The starting design was an antibody Fv directed at a DUF6894 domain-containing protein from Bradyrhizobium. Its residues are numbered sequentially along each chain.

Target sequence: MAQYFFDLRSDGIFSQDKDGVELLDAEAAHDMALGALVDAARDAVMEGSTGQHFAVEVRNGTGRVLEVTAIFNSRIFSKQ

Starting design: VH: QVQLLESGAVLARPGTSVKISCKASGFVLHLSKIHWVKQRPGQGLEWIGGNIGVIGTIMYDPKFQGRVTITADTSTSTVFMELSSLRSEDTAVYYCARGLALSFDYWGQGTLVTVSS VL: DIQMTQSPSSLSASVGDRVTITCKASQDISNKLSWYQQKPEKAPKSLIYYASNLQDGVPSRFSGSGSGTDYTLTISSLQPEDFATYYCLQLRSLPYTFGGGTKVEIK

A model of the two together, with the target as the first chain:
């Protein structure tokens, strides 16, 4: 068990995790970070985003452990 | 596995306060949206409040504004809802639910609050 | 506030029937509507999000449709386990508001 902190960065927004959460190991933290990343992207799309960059950086008490990132973009090809 | 576990049933007197907990597991609470929903006996569902944006802005239905406070302890993965100045019409089941993709996709089991006169 | 008018308030149907439940919003909600099933003494269960997207693990006999102010939940072939109360929820604007519910009874 160790304490992990999940920071979010997205297009100029930064949300630092100041409290953290206890997880079994870095593999558990990696799985949860990927899930959070996908969830954040899905929320953005449902709220109308057509492209966005997300990063979840996982830290422990001494430093960075891992980072997961996603980028999506879209373009509608229609003429009037 | 996503799970929301609420605290046990409460019997309260009018005019007092109650604080309900909702412990989250299987997802990162810091990056998540939690909402609270009221259901009176034999009645429908009513949204109370919750965090709306990615950074956790808490918003309330005006009907509850001033009597409800939603807080979180992300280190224990727990969200709290405190309802003050209890009245008989506050007798209800209170659910916590996770907001994702314009839905409440997972729900707690509900906490019965009984306000006896 | 956006009012959600759900109809009918109750209905009785036989196993195998097609059941249709409607929600009408007092203004455009741009498909920001979800559907829930609630069995007695249980928490609600999410069925449909964004008007027509089926939640994971929900049987394909459930479907959602509609746009603007008018939305529909359809159960294509009613099963015994489908007796429950169904609610819609708009997530277009605060405060979020539920429909009044539709109780489905199986004959």
């Amino acid at each position: 068990m160790a304490q992990y902190f999940f920071d979010l960065r997205s297009d100029g927004i930064f949300s630092q995790d100041k409290d953290g959460v206890e997880l079994l190991d870095a593999e558990a933290a990696h799985d949860m970070a990927l899930g959070a990343l996908v969830d954040a992207a899905r929320d953005a799309v449902m709220e109308g985003s057509t492209g966005q960059h997300f990063a979840v950086e996982v830290r422990n008490g001494t430093g960075r452990v891992l980072e997961v990132t996603a980028i999506f973009n879209s373009r509608i090809f229609s003429k009037q | 596995q996503v799970q929301l576990l609420e605290s046990g049933a409460v019997l309260a007197r009018p005019g007092t306060s109650v604080k309900i907990s909702c412990k989250a597991s299987g997802f990162v609470l810091h990056l998540s949206k939690i909402h609270w929903v009221k259901q009176r006996p034999g009645q429908g569902l009513e949204w109370i409040g919750g965090n709306i944006g990615v950074i956790g802005t808490i918003m309330y239905d005006p009907k509850f504004q001033g009597r409800v406070t939603i807080t979180a302890d992300t280190s224990t993965s727990t969200v709290f809802m405190e309802l003050s100045s209890l009245r008989s019409e506050d007798t209800a089941v209170y659910y916590c639910a996770r907001g994702l993709a314009l839905s409440f996709d997972y729900w707690g089991q509900g906490t019965l609050v009984t306000v006896s006169s | 506030d956006i009012q959600m008018t759900q109809s009918p308030s109750s209905l009785s149907a036989s196993v195998g029937d097609r059941v249709t439940i409607t929600c009408k919003a007092s203004q455009d909600i741009s498909n920001k509507l979800s559907w829930y099933q609630q069995k007695p003494e249980k928490a609600p269960k999410s069925l449909i999000y964004y008007a027509s997207n089926l939640q994971d693990g929900v049987p394909s006999r459930f479907s959602g449709s509609g746009s603007g102010t008018d939305y529909t939940l359809t159960i294509s072939s009613l099963q015994p386990e489908d007796f429950a109360t169904y609610y819609c929820l708009q997530l277009r604007s605060l405060p979020y508001t539920f429909g009044g519910g539709t109780k489905v009874e199986i004959k």

The heavy-chain CDR-H1 and CDR-H2 loops lay against the target's strands, around Phe6, Leu8, Ile13 and Ser15, while the heavy-chain framework reached the target's loop residue Asp19. CDR-H3 and the light chain covered a helical stretch of the target bearing Asp39, Arg42, Asp43, Met46 and Glu47. All structures and mutation effects here were computed, not measured. Each design was built on the best one so far, called the reference.

The first design combined heavy-chain Ile55Ser and Arg98Asn with light-chain Tyr49Lys. Ile55 had rested against the target's Ile13, Arg98 had formed a salt bridge with Asp39, and Tyr49 had hydrogen-bonded to Arg42 and touched Met46. The mutant was predicted to bind far less avidly than the reference, and no reliable binding arrangement emerged. Losing a nonpolar contact, removing a charge pair and putting lysine near an arginine could each have contributed.

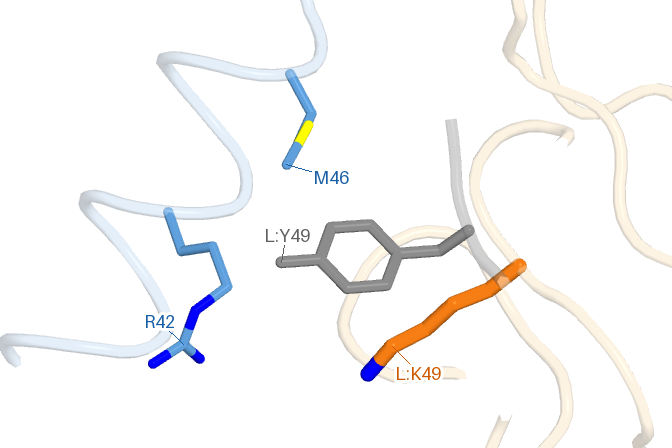
Light-chain Tyr49Lys beside Arg42 and Met46, with the old side chain gray, the new one orange and the target's residues blue. In every panel, a dashed line is a polar contact in that particular model; the text follows the consensus of the predictions, so the two can differ.

Next came heavy-chain Leu31Ser with light-chain Tyr50Ile. Leu31 had nestled against the target's Leu8 and Val56, and Tyr50 against Met46. Predicted recognition of the target was much poorer than in the reference, and the antibody could not be placed with confidence. Serine is probably too small and polar for that greasy patch, though the loss of the tyrosine ring may also have mattered.

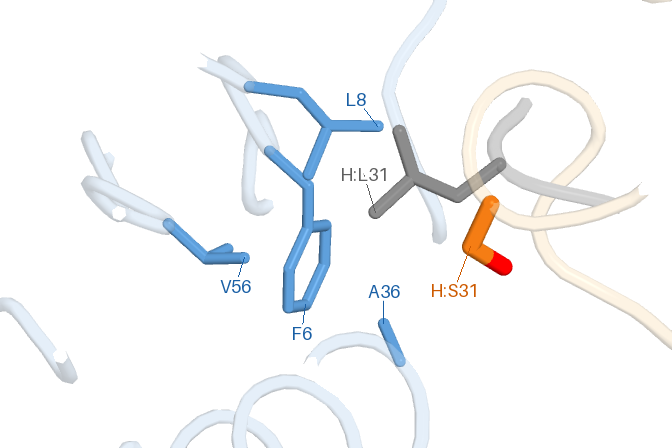
Heavy-chain Leu31Ser with target Phe6, Leu8, Ala36 and Val56.

Heavy-chain His30Asn changed a residue that hydrogen-bonded to both the side chain and backbone of the target's Ser15 and leaned on Asp17. This variant was dropped, with binding predicted to be worse. Asparagine kept the Asp17 contact but bonded to the backbone of Phe6 instead, and the salt bridges from heavy-chain Arg98 and light-chain Lys32 disappeared. Histidine's ring may help seat the antibody in a way a smaller amide cannot.

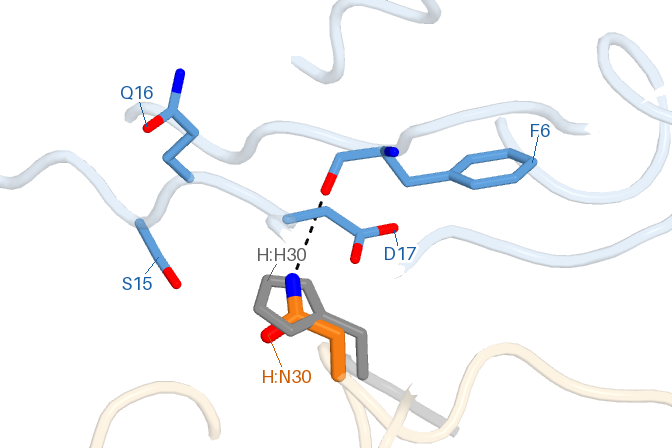
Heavy-chain His30Asn with target Phe6, Ser15, Gln16 and Asp17.

Heavy-chain Gly99Leu added a side chain at a CDR-H3 position that had no steady contact with the target. Here the mutation raised predicted binding, and the design became the reference. Leucine made no steady contact either, so the contacts did not explain the gain. Replacing a flexible glycine may have steadied the loop.

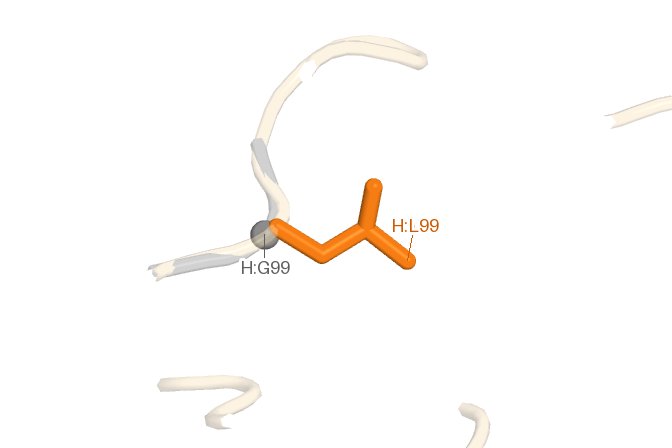
Heavy-chain Gly99Leu, with no target residue close enough to be drawn.

Heavy-chain Phe27Tyr and Val28Ile were tried together. Phe27 had just grazed the target's Met32, while Val28 sat against Phe6 and Met32. The mutant was expected to bind far less avidly than the reference. Ile28 kept both partners, Tyr27 had no lasting contact, and heavy-chain Arg98 lost its salt bridge to Asp39. Either mutation might have shifted CDR-H1, but these modest contact changes did not account for so large a drop.

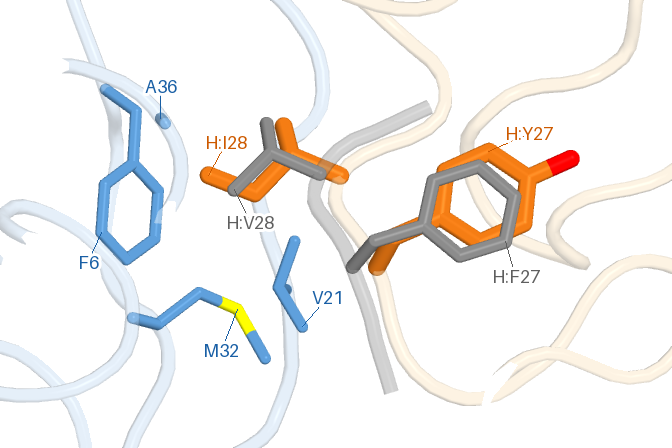
Heavy-chain Val28Ile and Phe27Tyr with target Phe6, Val21, Met32 and Ala36.

Another design paired heavy-chain His30Leu with Leu100Phe. His30 had supplied the hydrogen bonds to the target's Ser15, and Leu100 had lain against Asp39. Modelled recognition was much poorer than in the reference, with no dependable structure for the complex. A leucine side chain cannot hydrogen-bond, and phenylalanine may have crowded the helix.

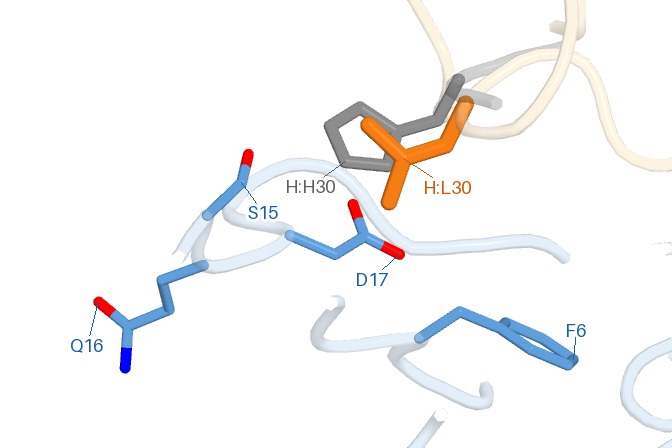
Heavy-chain His30Leu with target Phe6, Ser15, Gln16 and Asp17.

Heavy-chain Val28Leu and Val54Leu lengthened two valines, the first touching the target's Phe6 and Met32, the second only brushing Leu8 and Ser15. This variant was a keeper, predicted to bind better, and became the reference. Leu28 held the same partners, the backbone of Leu54 hydrogen-bonded to Ser15, and heavy-chain His30 gained a bond to the Phe6 backbone. The longer side chains plausibly fitted the strands more snugly, though neither could be credited alone.

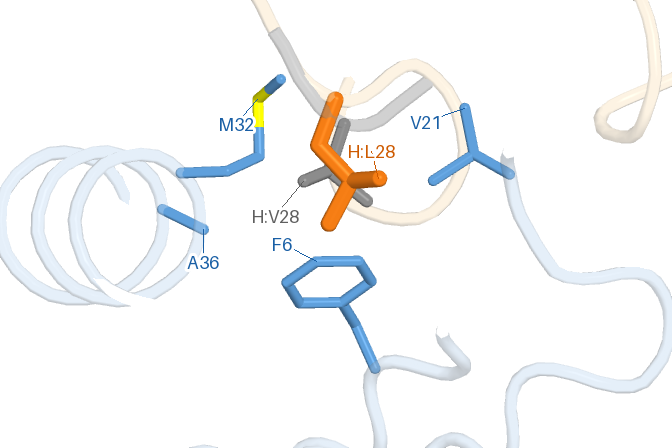
Heavy-chain Val28Leu with target Phe6, Val21, Met32 and Ala36.

Heavy-chain Ile55Leu came with light-chain Tyr50Phe, at positions touching the target's Ile13 and Met46, respectively. Together they raised predicted binding, and both were carried forward. Leu55 reached Ser15 as well as Ile13, and Phe50 stayed on Met46, suggesting that the hydroxyl was dispensable. On the heavy chain, Leu54 now met Ile13, His30 leaned on Phe6 and Ser75 made a backbone hydrogen bond with Gly20, although Leu28 let go of Met32. A closer fit along the strands may explain the gain.

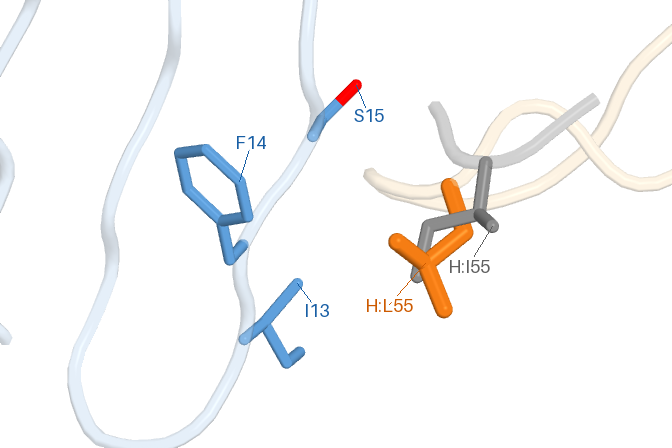
Heavy-chain Ile55Leu with target Ile13, Phe14 and Ser15.

Three heavy-chain mutations followed: Phe27Ala, Leu54Phe and Ala101Arg. Phe27 had skimmed the target's Met32, Leu54 had touched Leu8 and Ile13, and Ala101 had sat against Arg42 with its backbone bonded to Asp43. The mutant was predicted to bind far less avidly than the reference. Ala27 had no steady contact, while the new phenylalanine spread across the target's Leu8, Arg9, Ser10, Leu37, Ala40 and Phe54. Arg101 brought a positive charge close to Arg42, and light-chain Lys32 lost its salt bridge. Repulsion or crowding may have outweighed the added contact.

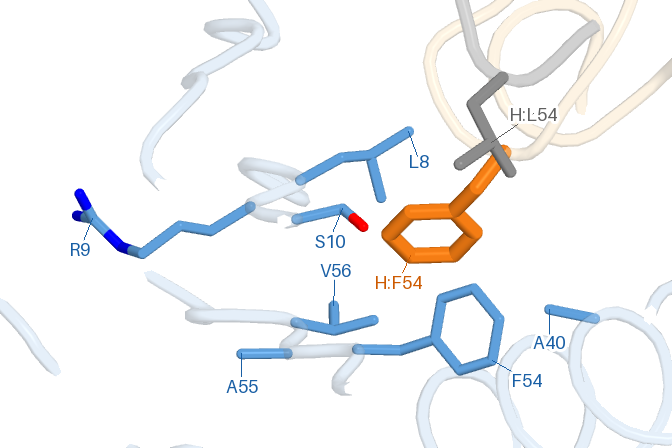
Heavy-chain Leu54Phe with target residues including Leu8, Arg9, Ser10, Ala40 and Phe54.

Heavy-chain Leu28Val and Leu54Ile replaced the leucine on the target's Phe6 and the one on Leu8 and Ile13. Predicted recognition was poorer than in the reference. Val28 touched Phe6 and Met32, while Ile54 kept Leu8 and bonded to Ser15 through its backbone but lost Ile13. Heavy-chain His30 swung from Phe6 back to Ser15. Both replacements branch close to the backbone, which may suit these sites less well than leucine's shape.

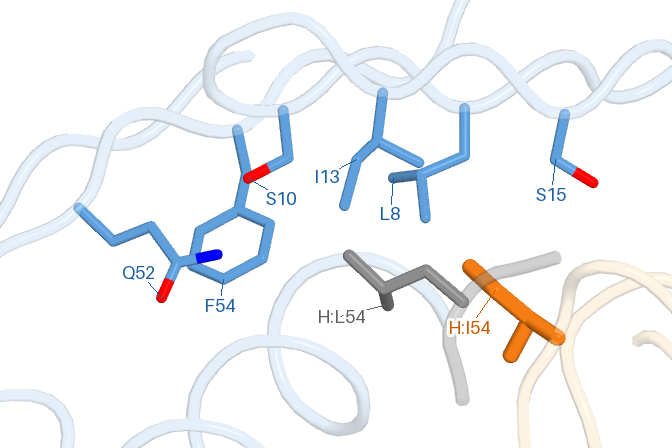
Heavy-chain Leu54Ile with target residues including Leu8, Ile13 and Ser15.

Heavy-chain Leu31Ile was paired with light-chain Tyr49Phe. In the reference, Leu31 touched the target's Leu8 and Ala36, and Tyr49 touched Met46. This variant was set aside, with binding predicted to be worse. Ile31 retained only Leu8, and Phe49 stayed on Met46. The altered branching may have loosened the fit, and phenylalanine lacks the hydroxyl that could bond to Arg42.

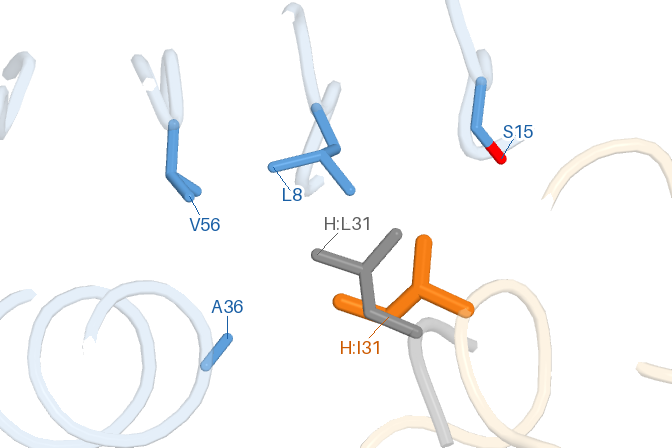
Heavy-chain Leu31Ile with target Leu8, Ser15, Ala36 and Val56.

Heavy-chain Leu28Arg and Ala101Leu altered the leucine resting on the target's Phe6 and the alanine tucked beside Arg42 and Asp43. Here the mutations sharply lowered predicted binding, leaving no trustworthy model of the complex. A charge probably sits badly in the nonpolar patch around Phe6, and position 101 may have little room, since both designs that enlarged it fared poorly.

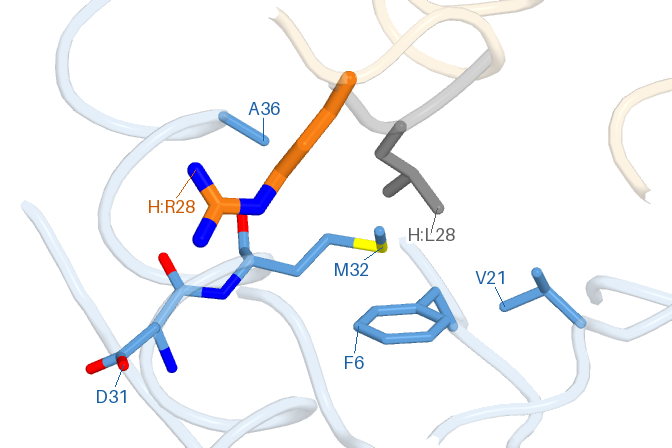
Heavy-chain Leu28Arg with target Phe6, Val21, Asp31, Met32 and Ala36.

On the light chain, Lys32Tyr and Phe50Ile replaced the salt-bridge partner of the target's Glu47 and a ring lying on Met46. The mutant was expected to bind less avidly than the reference. Tyr32 only brushed Glu47, which paired with heavy-chain Lys33 instead, and Ile50 still touched Met46. The substitute bridge may have been a poor trade, and methionine's sulfur often favors an aromatic neighbor.

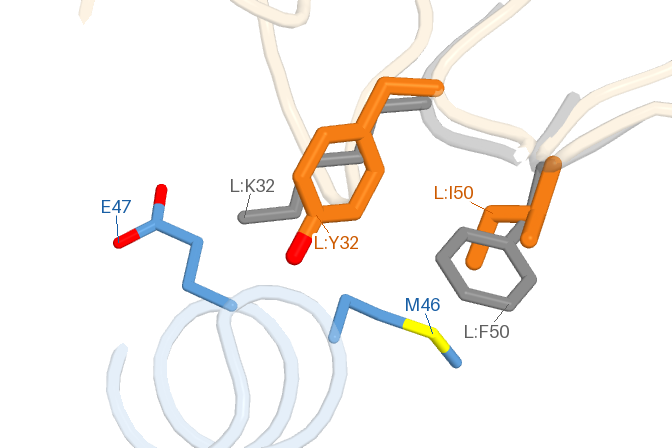
Light-chain Phe50Ile and Lys32Tyr with target Met46 and Glu47.

Light-chain Gln55Asn shortened a CDR-L2 residue that had no steady contact with the target. Predicted recognition was about equal to that of the reference, which stayed in place. Asparagine also remained clear of the target, as might be expected for a mild change away from the interface.

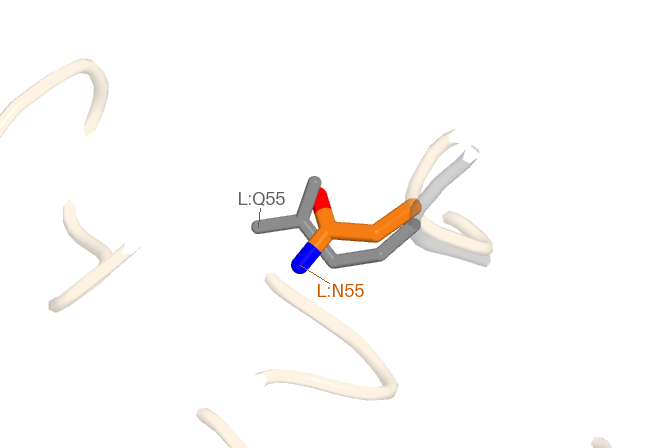
Light-chain Gln55Asn, with no target residue near enough to appear.

Heavy-chain Arg98Glu reversed the charge of a residue that by now only grazed the target's Asp39. This variant was discarded, with weaker binding predicted. Glu98 made no steady contact, and heavy-chain Leu31 and Leu55 lost touch with Ala36 and Ser15, respectively. Even without a firm salt bridge, a positive charge probably suits the neighborhood of Asp39 better than a negative one.

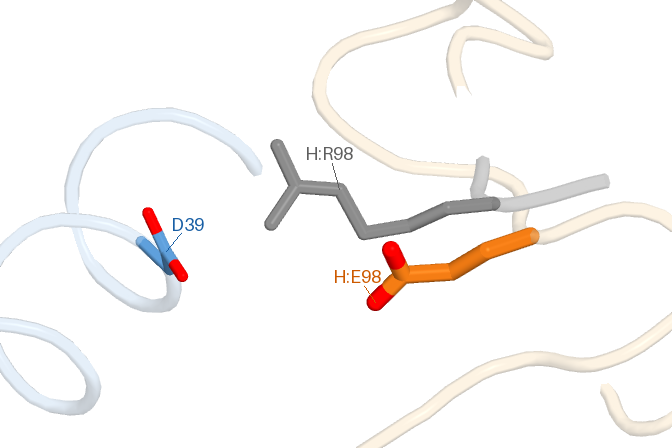
Heavy-chain Arg98Glu with target Asp39.

Heavy-chain Phe27Trp, His30Lys and Leu102Lys were made together. Phe27 had been at the edge of the target's Met32, His30 had engaged Phe6 and Asp17, and Leu102 had lain on Met46. Here predicted binding fell steeply. Trp27 still only skimmed Met32, Lys30 traded Phe6 for a hydrogen bond to Ser15, and Lys102 left Met46 for a salt bridge with Glu47. The new polar links apparently did not make up for the lost packing.

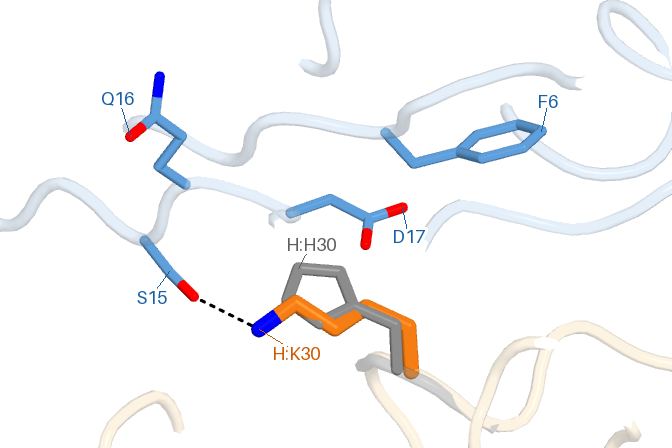
Heavy-chain His30Lys with target Phe6, Ser15, Gln16 and Asp17.

Heavy-chain Ile52Asp and Gly53Leu were combined with light-chain Asn53Arg, all at positions without steady target contact. The mutant was predicted to bind more avidly than the reference and took its place. Only light-chain Arg53 reached the target, lying against Met46. Elsewhere, heavy-chain Leu28 regained Met32 and the Ser75 backbone bonded to Asp19, while heavy-chain Asp73 no longer sat near that like charge. Extra cover for Met46 or a reshaped CDR-H2 could have helped, but their shares could not be separated.

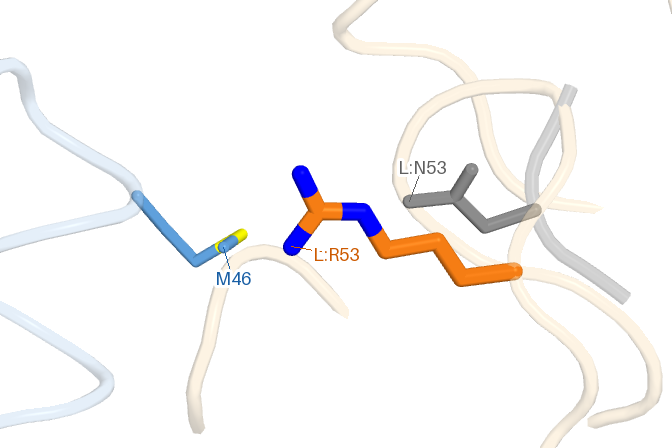
Light-chain Asn53Arg with target Met46.

Heavy-chain Leu31Met and Leu102Met were joined by light-chain Phe50Leu. Leu31 had touched the target's Leu8, and the other two had touched Met46. Modelled recognition was poorer than in the reference. All three kept their partners, Met102 also reached Glu47, and heavy-chain Lys33 gained a salt bridge there, so the contacts did not explain the decline. Floppier methionines or the missing ring may have been responsible.

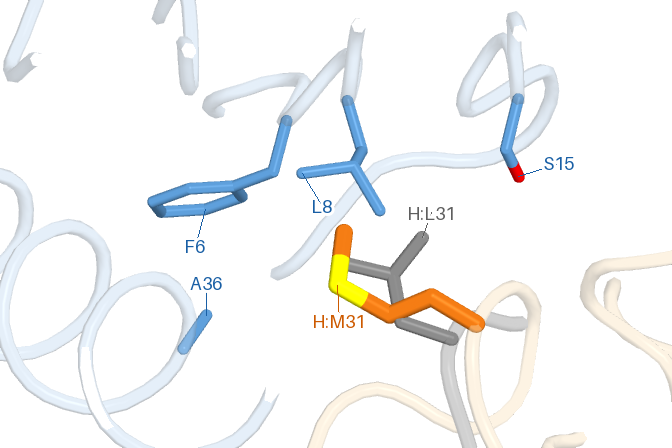
Heavy-chain Leu31Met with target Phe6, Leu8, Ser15 and Ala36.

The best design overall carried heavy-chain Val28Leu, Ile52Asp, Gly53Leu, Val54Leu, Ile55Leu and Gly99Leu, plus light-chain Tyr50Phe and Asn53Arg. It was predicted to bind far better than the starting design, with a confidently modelled interface.

Final design: VH: QVQLLESGAVLARPGTSVKISCKASGFLLHLSKIHWVKQRPGQGLEWIGGNDLLLGTIMYDPKFQGRVTITADTSTSTVFMELSSLRSEDTAVYYCARLLALSFDYWGQGTLVTVSS VL: DIQMTQSPSSLSASVGDRVTITCKASQDISNKLSWYQQKPEKAPKSLIYFASRLQDGVPSRFSGSGSGTDYTLTISSLQPEDFATYYCLQLRSLPYTFGGGTKVEIK

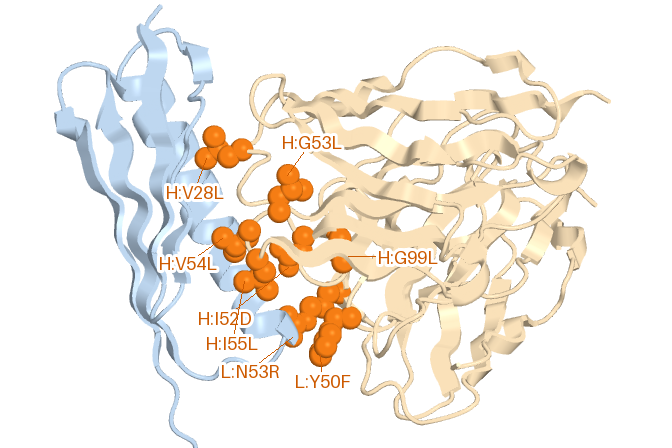
The whole final complex, with the target pale blue, the binder pale orange and the side chains that differ from the start as orange spheres.

For this target, the predictions favor nonpolar cover on two patches. The first, formed by the target's Phe6, Leu8, Ile13 and Met32, was best served by leucines at heavy-chain 28, 31, 54 and 55, with histidine at 30 supplying both a ring and a hydrogen bond. The second, the target's Met46, was best surrounded by heavy-chain Leu102 and light-chain Tyr49, Phe50 and Arg53. Around these patches, the favored design paired heavy-chain Lys33 with the target's Asp43 and light-chain Lys32 with Glu47, and bonded heavy-chain Thr74 and Ser75 to Asp19. In CDR-H3 it had leucines at 99 and 100 and a small alanine at 101.

The predictions argue against an acid at heavy-chain 98 near the target's Asp39, and against asparagine at heavy-chain 30. More tentatively, because these mutations came in groups, they disfavor polar or charged replacements for the contacting leucines, bulk at heavy-chain 101, new positive charges beside the target's Arg42, replacing heavy-chain Phe27, and losing the ring at light-chain 50. Added contacts did not reliably improve predicted binding, and the shape of a side chain appeared to matter more than how much it touched.